Engineer: How does a minibinder grip a site that combines an exposed strand edge, hydrophobic patches and scattered charges? The target is a FeoA family protein from Desulfosporosinus.

Target sequence: MTILPVPLTTLKLGEKSNVVHLDVKGLLRRRILDLGIVPGTALTCIGKAPAGDPIAYLVRDTVIALRSEDASLIYMNSTLL

Starting binder, 88 residues: MSLKEFFEAFEDVRGFVIELEEKNGGFPFIKVQLIDKNGNVSEEMMDKLEVYKELLKRVENSDEETIKRFREKLLKKIEELEKKYKSQ

Co-folded model of the target and the binder:
């Protein structure tokens, strides 16, 4: 069975998965790392704007909302959502 | 800018971060960190009740246990704030 990482944007409302790796760069990468979002961290999709973007995610007691172009650079475990 | 406006229009804002710990901001405001087009982070003070209510709208109708606990936490925070608004 092949397990390939999938973009964070693949999570639908209420789905939860763990970070595999981060392809975000620059200041956004630093902010994400400062929040403790690293490989192994669980993220849950908690909402979307009416236009489908941005998408809000819950990590512990923090909400982070990202545009899909940024969220797609955070890769998640794809097995059994 | 309000959180609702952020959810509805994103031309100048790339994302946001809200830490829900009790030590954020003073009544009735909460700090919202905004991420601009260049990746810079700035802080904006938003009405705490409005922020919590907007987040609540986004987490409706989910059976996922983490979201249920988050929703319960938001409802509790809203209730506490509404009591404060009534207090003189």
């Amino acid at each position: 069975m092949t397990i390939l990482p999938v973009p964070l944007t693949t999570l639908k409302l209420g789905e939860k998965s763990n970070v595999v790796h981060l392809d975000v760069k620059g200041l956004l990468r630093r902010r994400i790392l400062d929040l403790g979002i690293v490989p192994g961290t669980a993220l849950t999709c908690i909402g979307k704007a009416p236009a489908g973007d941005p998408i809000a995610y819950l990590v512990r007691d923090t909400v982070i909302a990202l545009r899909s172009e940024d969220a797609s650079l955070i890769y998640m475990n794809s097995t059994l959502l | 800018m309000s959180l609702k406006e952020f959810f509805e229009a994103f031309e100048d804002v790339r994302g946001f971060v809200i830490e829900l710990e009790e030590k954020n901001g003073g009544f009735p405001f909460i700090k919202v960190q905004l991420i601009d087009k260049n990746g810079n982070v700035s802080e904006e003070m938003m009405d705490k009740l409005e922020v919590y209510k907007e987040l609540l709208k986004r987490v409706e109708n989910s059976d996922e246990e983490t979201i249920k606990r988050f929703r319960e936490k938001l409802l509790k925070k809203i209730e506490e704030l509404e009591k404060k608004y009534k207090s003189q």

Analyst: Every structure and outcome here is computed, and no statement about binding rests on experiment. The binder's first strand pairs with the target backbone at D61, V63, A65 and R67. Binder R14 forms a salt bridge with target D70, while binder F70, in the third helix, covers target I46, L58 and V63. This design is the initial template, and each set of binder mutations is compared with the template of the moment.

Engineer: What does I18H+S62N do?

Analyst: Predicted affinity falls sharply. Binder I18 pairs its backbone with target V63, while loop residue S62 has no lasting contact. The mutant cannot be placed reliably, so its contacts are unknown. A polar histidine may suit the pairing strand poorly, but neither mutation is isolated.

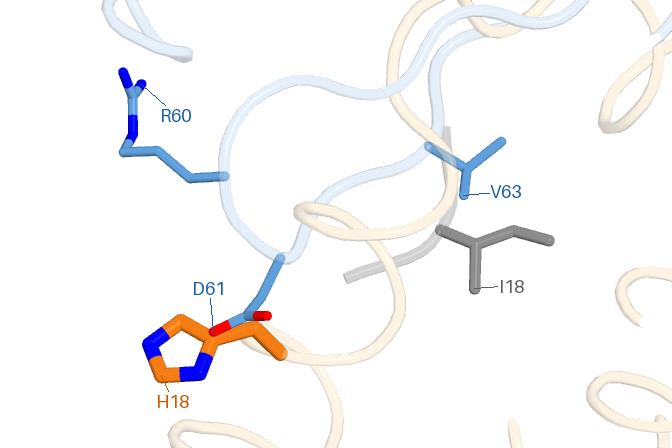
I18H is overlaid on the earlier pose near target R60, D61 and V63, with the old side chain gray, the new one orange and target residues blue. Throughout, dashed lines are the polar contacts of just the one model drawn; the text follows the consensus of the predictions, so the two can differ.

Engineer: And L20F+V59A?

Analyst: It is a predicted loss. Binder position 20 keeps its backbone hydrogen bond with target D61, and position 59 only grazes target I46 either way. The contacts of these loop residues do not explain the result.

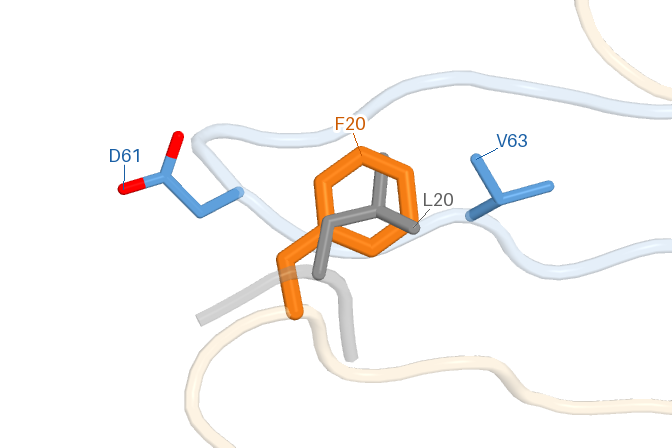
L20F is shown beside target D61 and V63.

Engineer: How does E64N fare?

Analyst: It is predicted to be tolerated, and the template stays. In the binder loop, glutamate rests against target G14. Asparagine does too, and adds a hydrogen bond to that glycine's backbone, apparently too little to matter alone.

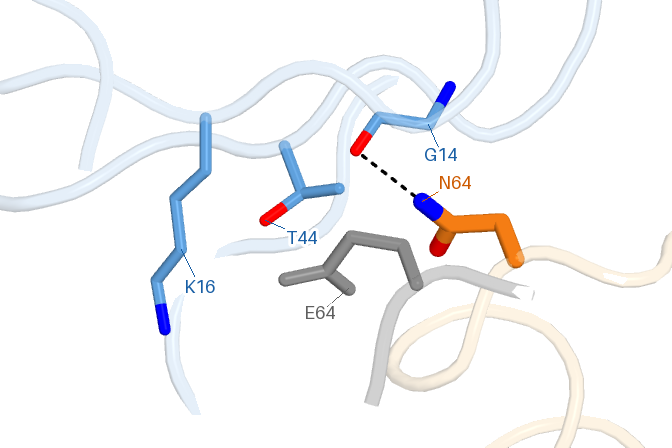
E64N is shown with target G14, K16 and T44.

Engineer: What about R14N+T66Y?

Analyst: Predicted affinity decreases. Binder N14 keeps the backbone pairing with target R67 but replaces the salt bridge with hydrogen bonds to target E69 and D70. In the third helix, Y66 leans on target K16, which threonine only skims. A neutral amide may be a weaker partner for these acids, though the tyrosine could also contribute.

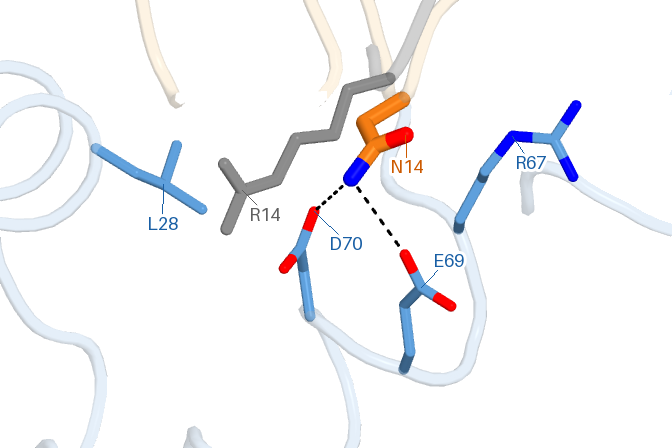
R14N is shown among target L28, R67, E69 and D70.

Engineer: What happens with L20F+R58S?

Analyst: There is a large predicted loss. Binder F20 again preserves the backbone bond to target D61. Position 58, in the second helix, stays at the fringe near target I46, and binder F7 gains contact with target P54. Nothing here accounts for the drop. Both L20F designs lose, but each carries another mutation.

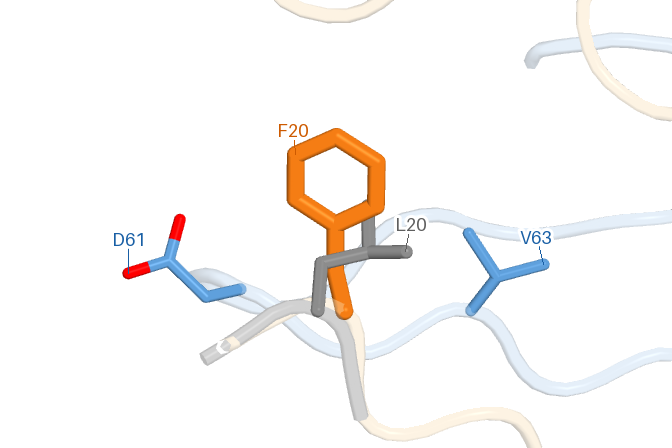
L20F appears next to target D61 and V63.

Engineer: And S62N+E64S?

Analyst: Predicted affinity rises, and this becomes the template. Binder N62 reaches target L13, where serine has no stable contact, and binder E60 now meets that leucine too. Binder S64 stays against target G14 and hydrogen bonds to its backbone. Since E64N makes such a bond without benefit, the gain may reflect a better fit of the whole loop.

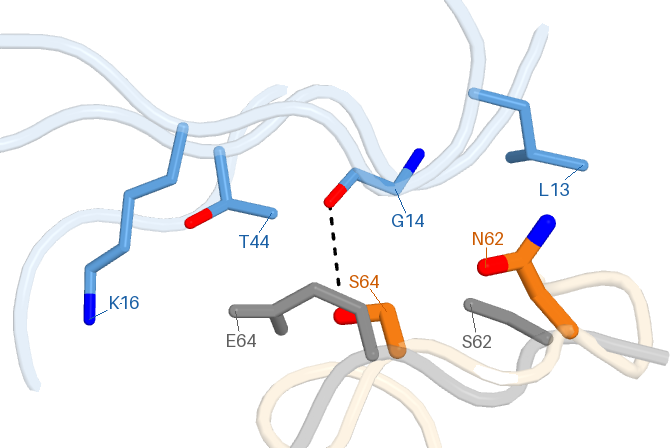
E64S and S62N are shown with target L13, G14, K16 and T44.

Engineer: What does R14M+G39A do?

Analyst: It is predicted to be severely damaging. Binder M14 disengages, losing arginine's backbone pairing with target R67 and its salt bridge with target D70. Position 39, in the third strand, remains marginal to target L27 and L28, while binder I67 leaves target G14. The missing positive charge is a plausible cause, although this pair cannot establish that.

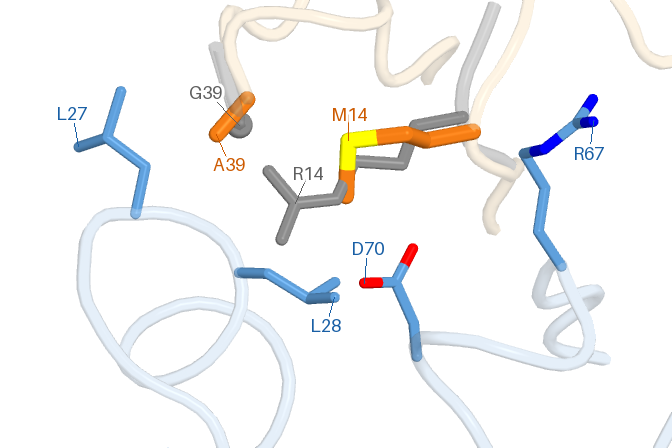
R14M and G39A are shown with target L27, L28, R67 and D70.

Engineer: How about R58M+N62S?

Analyst: Predicted affinity is essentially unchanged, so neither is kept. Where arginine merely brushes the surface, binder M58 forms a backbone bond with target K48 and lies against target K48, A49, P54 and A56. Binder S62 still meets target L13, while binder R14 loses its close fit against target D70. A richer set of contacts need not improve the prediction.

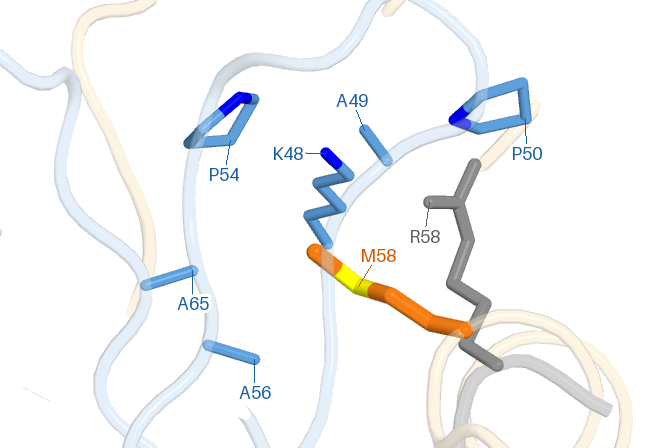
R58M is shown among target K48, A49, P50, P54, A56 and A65.

Engineer: What comes of V13L+E19R?

Analyst: A predicted gain, and both join the template. Binder position 13 only grazes target R67 before and after. In the first strand, E19 lies against target T62, whereas R19 sits loosely near target D34, L35, D61 and T62. A close approach between binder E21 and target D61, both negative, also disappears. Better charge balance near these acids is a reasonable inference, but the leucine may share the credit.

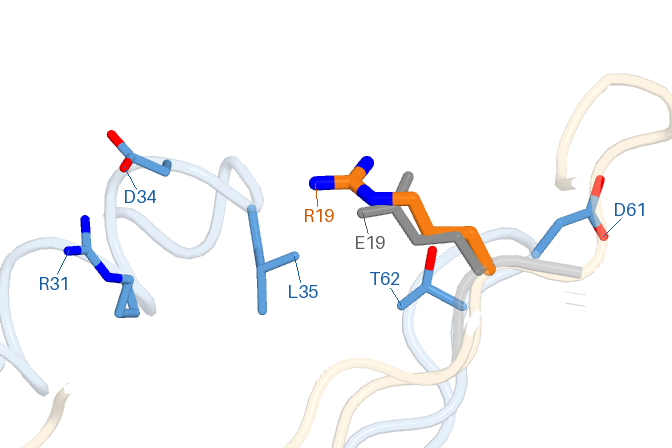
E19R is shown with target R31, D34, L35, D61 and T62.

Engineer: And V17F+N62Y?

Analyst: Predicted affinity is lower. Binder F17 keeps valine's contacts with target L35 and I64 and also reaches target R31. Binder Y62 extends from target L13 onto G14, while binder S64 loses its contact and hydrogen bond there. The larger rings may crowd the strand or displace the loop.

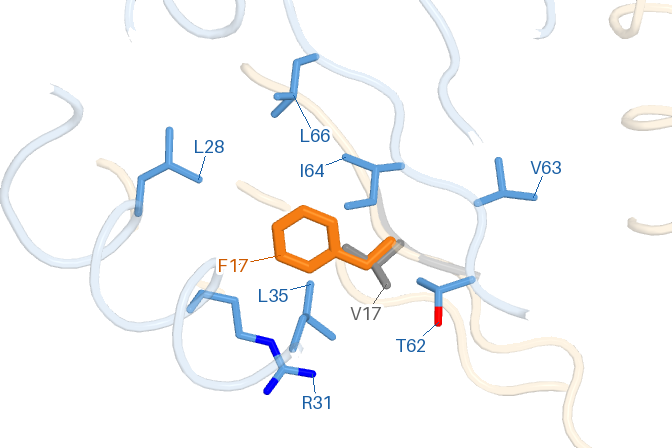
V17F is shown with nearby target residues including R31, L35 and I64.

Engineer: What about N62S+K73E?

Analyst: The pair is predicted to be tolerated, leaving the template as it is. Binder S62 has only a glancing contact with target L13, and E73, in the third helix, gives up lysine's salt bridge with target D61. That bridge appears dispensable in this setting.

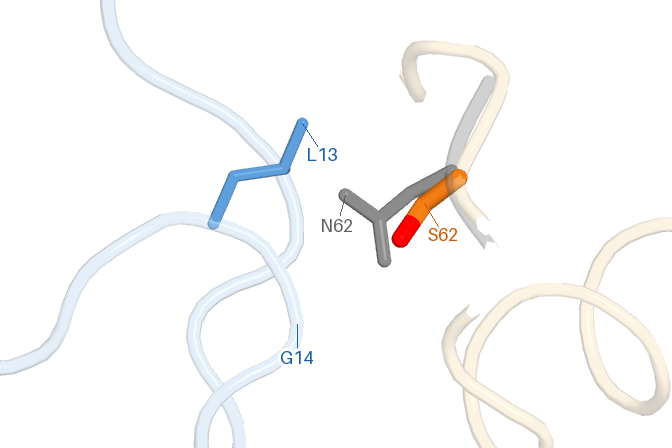
N62S is shown beside target L13 and G14.

Engineer: How does E60L+F70E fare?

Analyst: Predicted affinity falls. Binder L60 touches target I46 but loses glutamate's backbone bond to it and its contact with target L13. Binder E70 retains target L58 while giving up I46 and V63, and binder S64 releases target G14. A carboxylate probably suits this hydrophobic patch poorly, though the loop changes may matter too.

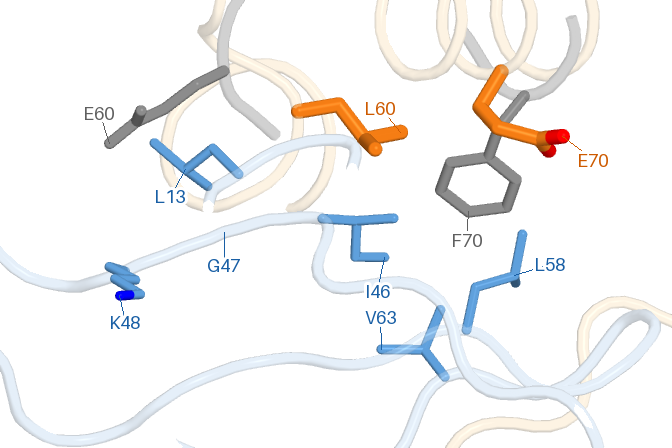
F70E and E60L are shown with target L13, I46, G47, K48, L58 and V63.

Engineer: And I35V+V59I?

Analyst: Predicted affinity is much lower. In the binder's second strand, the shorter V35 hardly reaches target L28, which isoleucine sits against. Binder position 59 contacts target I46 either way. Lost hydrophobic contact may contribute, but such modest changes do not fully explain so large a drop.

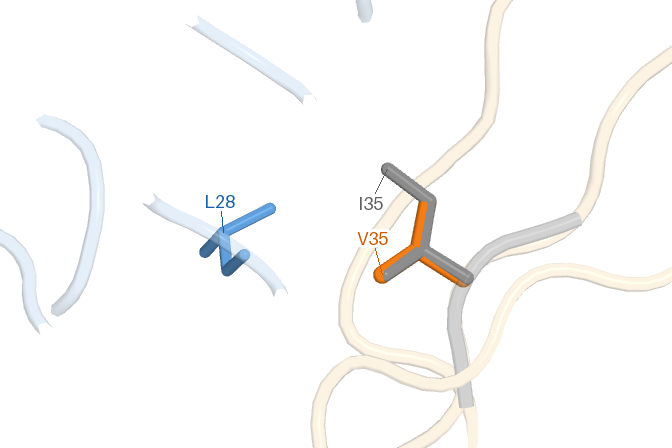
I35V is shown next to target L28.

Engineer: What does F16M do?

Analyst: Predicted affinity increases, and M16 enters the template. Like phenylalanine, it pairs with the backbone of target A65 and nestles against that residue. Binder F7 and F10 now reach target A65 too, and binder I35 meets target R31. The slimmer, flexible side chain may let its neighbours settle closer.

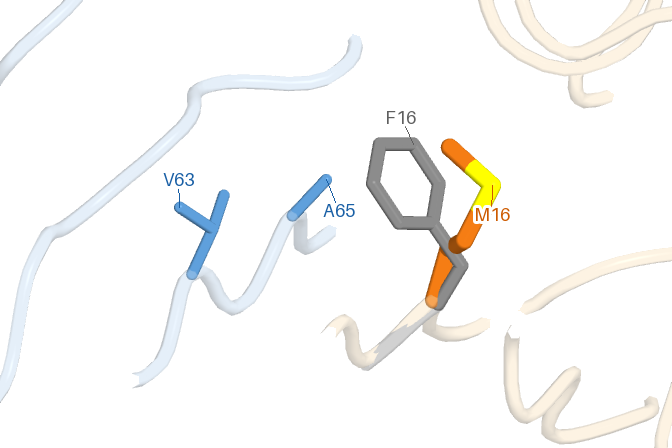
F16M is shown with target V63 and A65.

Engineer: What happens with R14Y+E60D?

Analyst: It brings a large predicted loss. Binder Y14 keeps the backbone pairing with target R67 and touches target D70, but loses the salt bridge and the contact with target L28. Binder D60 meets target L13, while binder F7 leaves target P54 and A65. An uncharged position 14 is again the likely, though unisolated, problem.

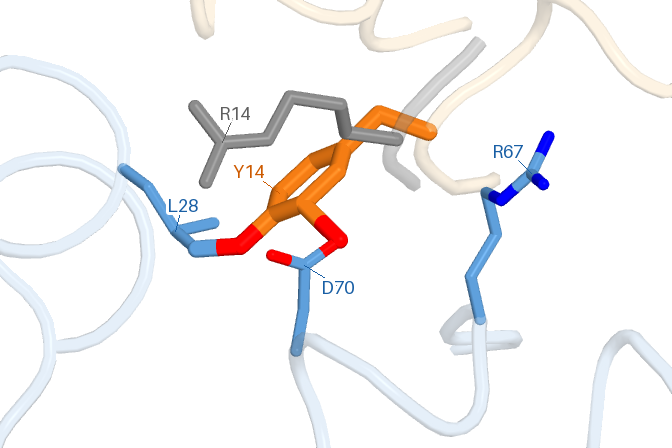
R14Y is shown with target L28, R67 and D70.

Engineer: And G39Q+E60Y?

Analyst: Predicted affinity decreases steeply. Binder Q39 trades glycine's backbone hydrogen bond to target R31 for bonds to the backbone of target L27 and L28. Binder Y60 gains contact with target L13 and a backbone bond with target I46. However, binder F10, R14 and I35 lose their respective contacts with target A65, L28 and R31. The added bulk may unseat the established interface.

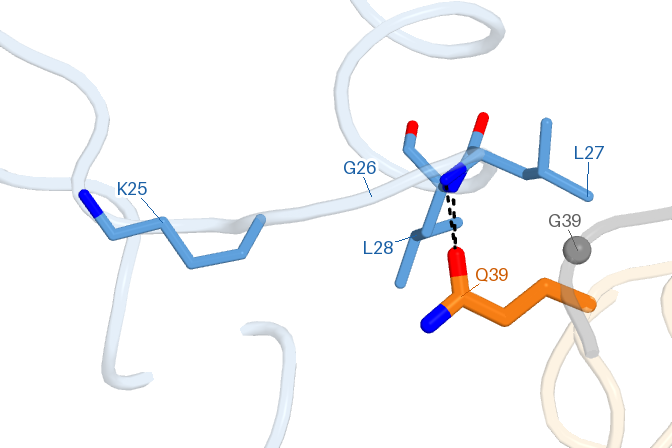
G39Q is shown beside target K25, G26, L27 and L28.

Engineer: How about I35S+F70I?

Analyst: This is predicted to be highly damaging. Binder S35 hydrogen bonds to target R31 but lacks isoleucine's snug contact with target L28 and R31. Binder I70 holds target L58 and loses I46 and V63. Both smaller side chains probably leave hydrophobic surface uncovered, and their effects cannot be separated.

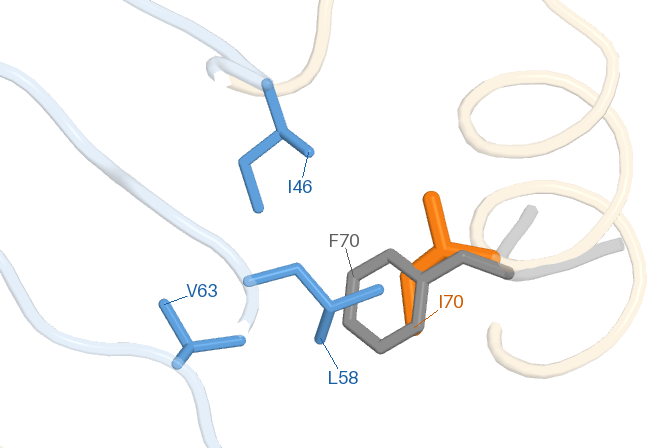
F70I is shown with target I46, L58 and V63.

Engineer: What does R14M do alone?

Analyst: Predicted affinity falls sharply. Binder M14 keeps the backbone pairing with target R67 and touches target L28 and D70, but cannot form the salt bridge. Nearby, binder F10 loses its hydrogen bond to target R67, V17 leaves target I64, and I35 leaves target L28. This isolates position 14 and suggests that arginine's charge helps seat the surrounding interface.

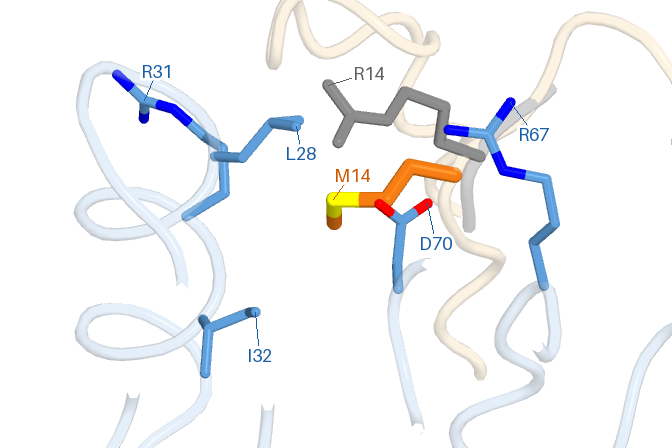
R14M is shown among target L28, R31, I32, R67 and D70.

Engineer: Which design is best overall?

Analyst: The template carrying V13L+F16M+E19R+S62N+E64S. Its predicted affinity is far higher than the starting design's, and its interface is modelled with confidence.

Final sequence: MSLKEFFEAFEDLRGMVIRLEEKNGGFPFIKVQLIDKNGNVSEEMMDKLEVYKELLKRVENNDSETIKRFREKLLKKIEELEKKYKSQ

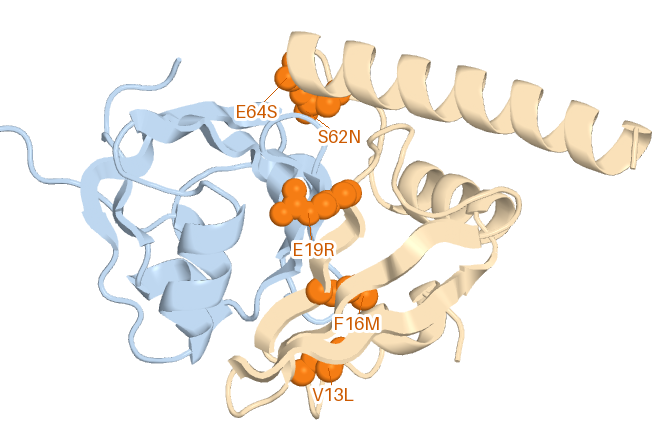
The whole final complex shows the target in pale blue and the binder in pale orange, with side chains that differ from the start as orange spheres.

Engineer: What does this target want from a binder?

Analyst: The predictions favor a strand whose positions 14, 16, 18 and adjoining 20 pair with the backbone of target R67, A65, V63 and D61. The clearest side chain preferences, each isolated by a single mutation, are arginine over methionine at binder position 14, facing target D70, and methionine over phenylalanine at 16, where binder F7 and F10 close around target A65.

Paired mutations give more tentative support to hydrophobic groups of matching size: binder V17 against target L35 and I64, binder I35 against target L28, and binder F70 across target I46, L58 and V63. They also favor small polar residues at binder 62 and 64, beside target L13 and G14, and leucine at binder 13 together with arginine at 19, the latter near the target's acids.

The predictions argue against neutralizing binder position 14, shrinking or polarizing 35 and 70, and adding bulk at 17, 20, 39 or 62. New contacts tend not to pay when the established ones are disturbed.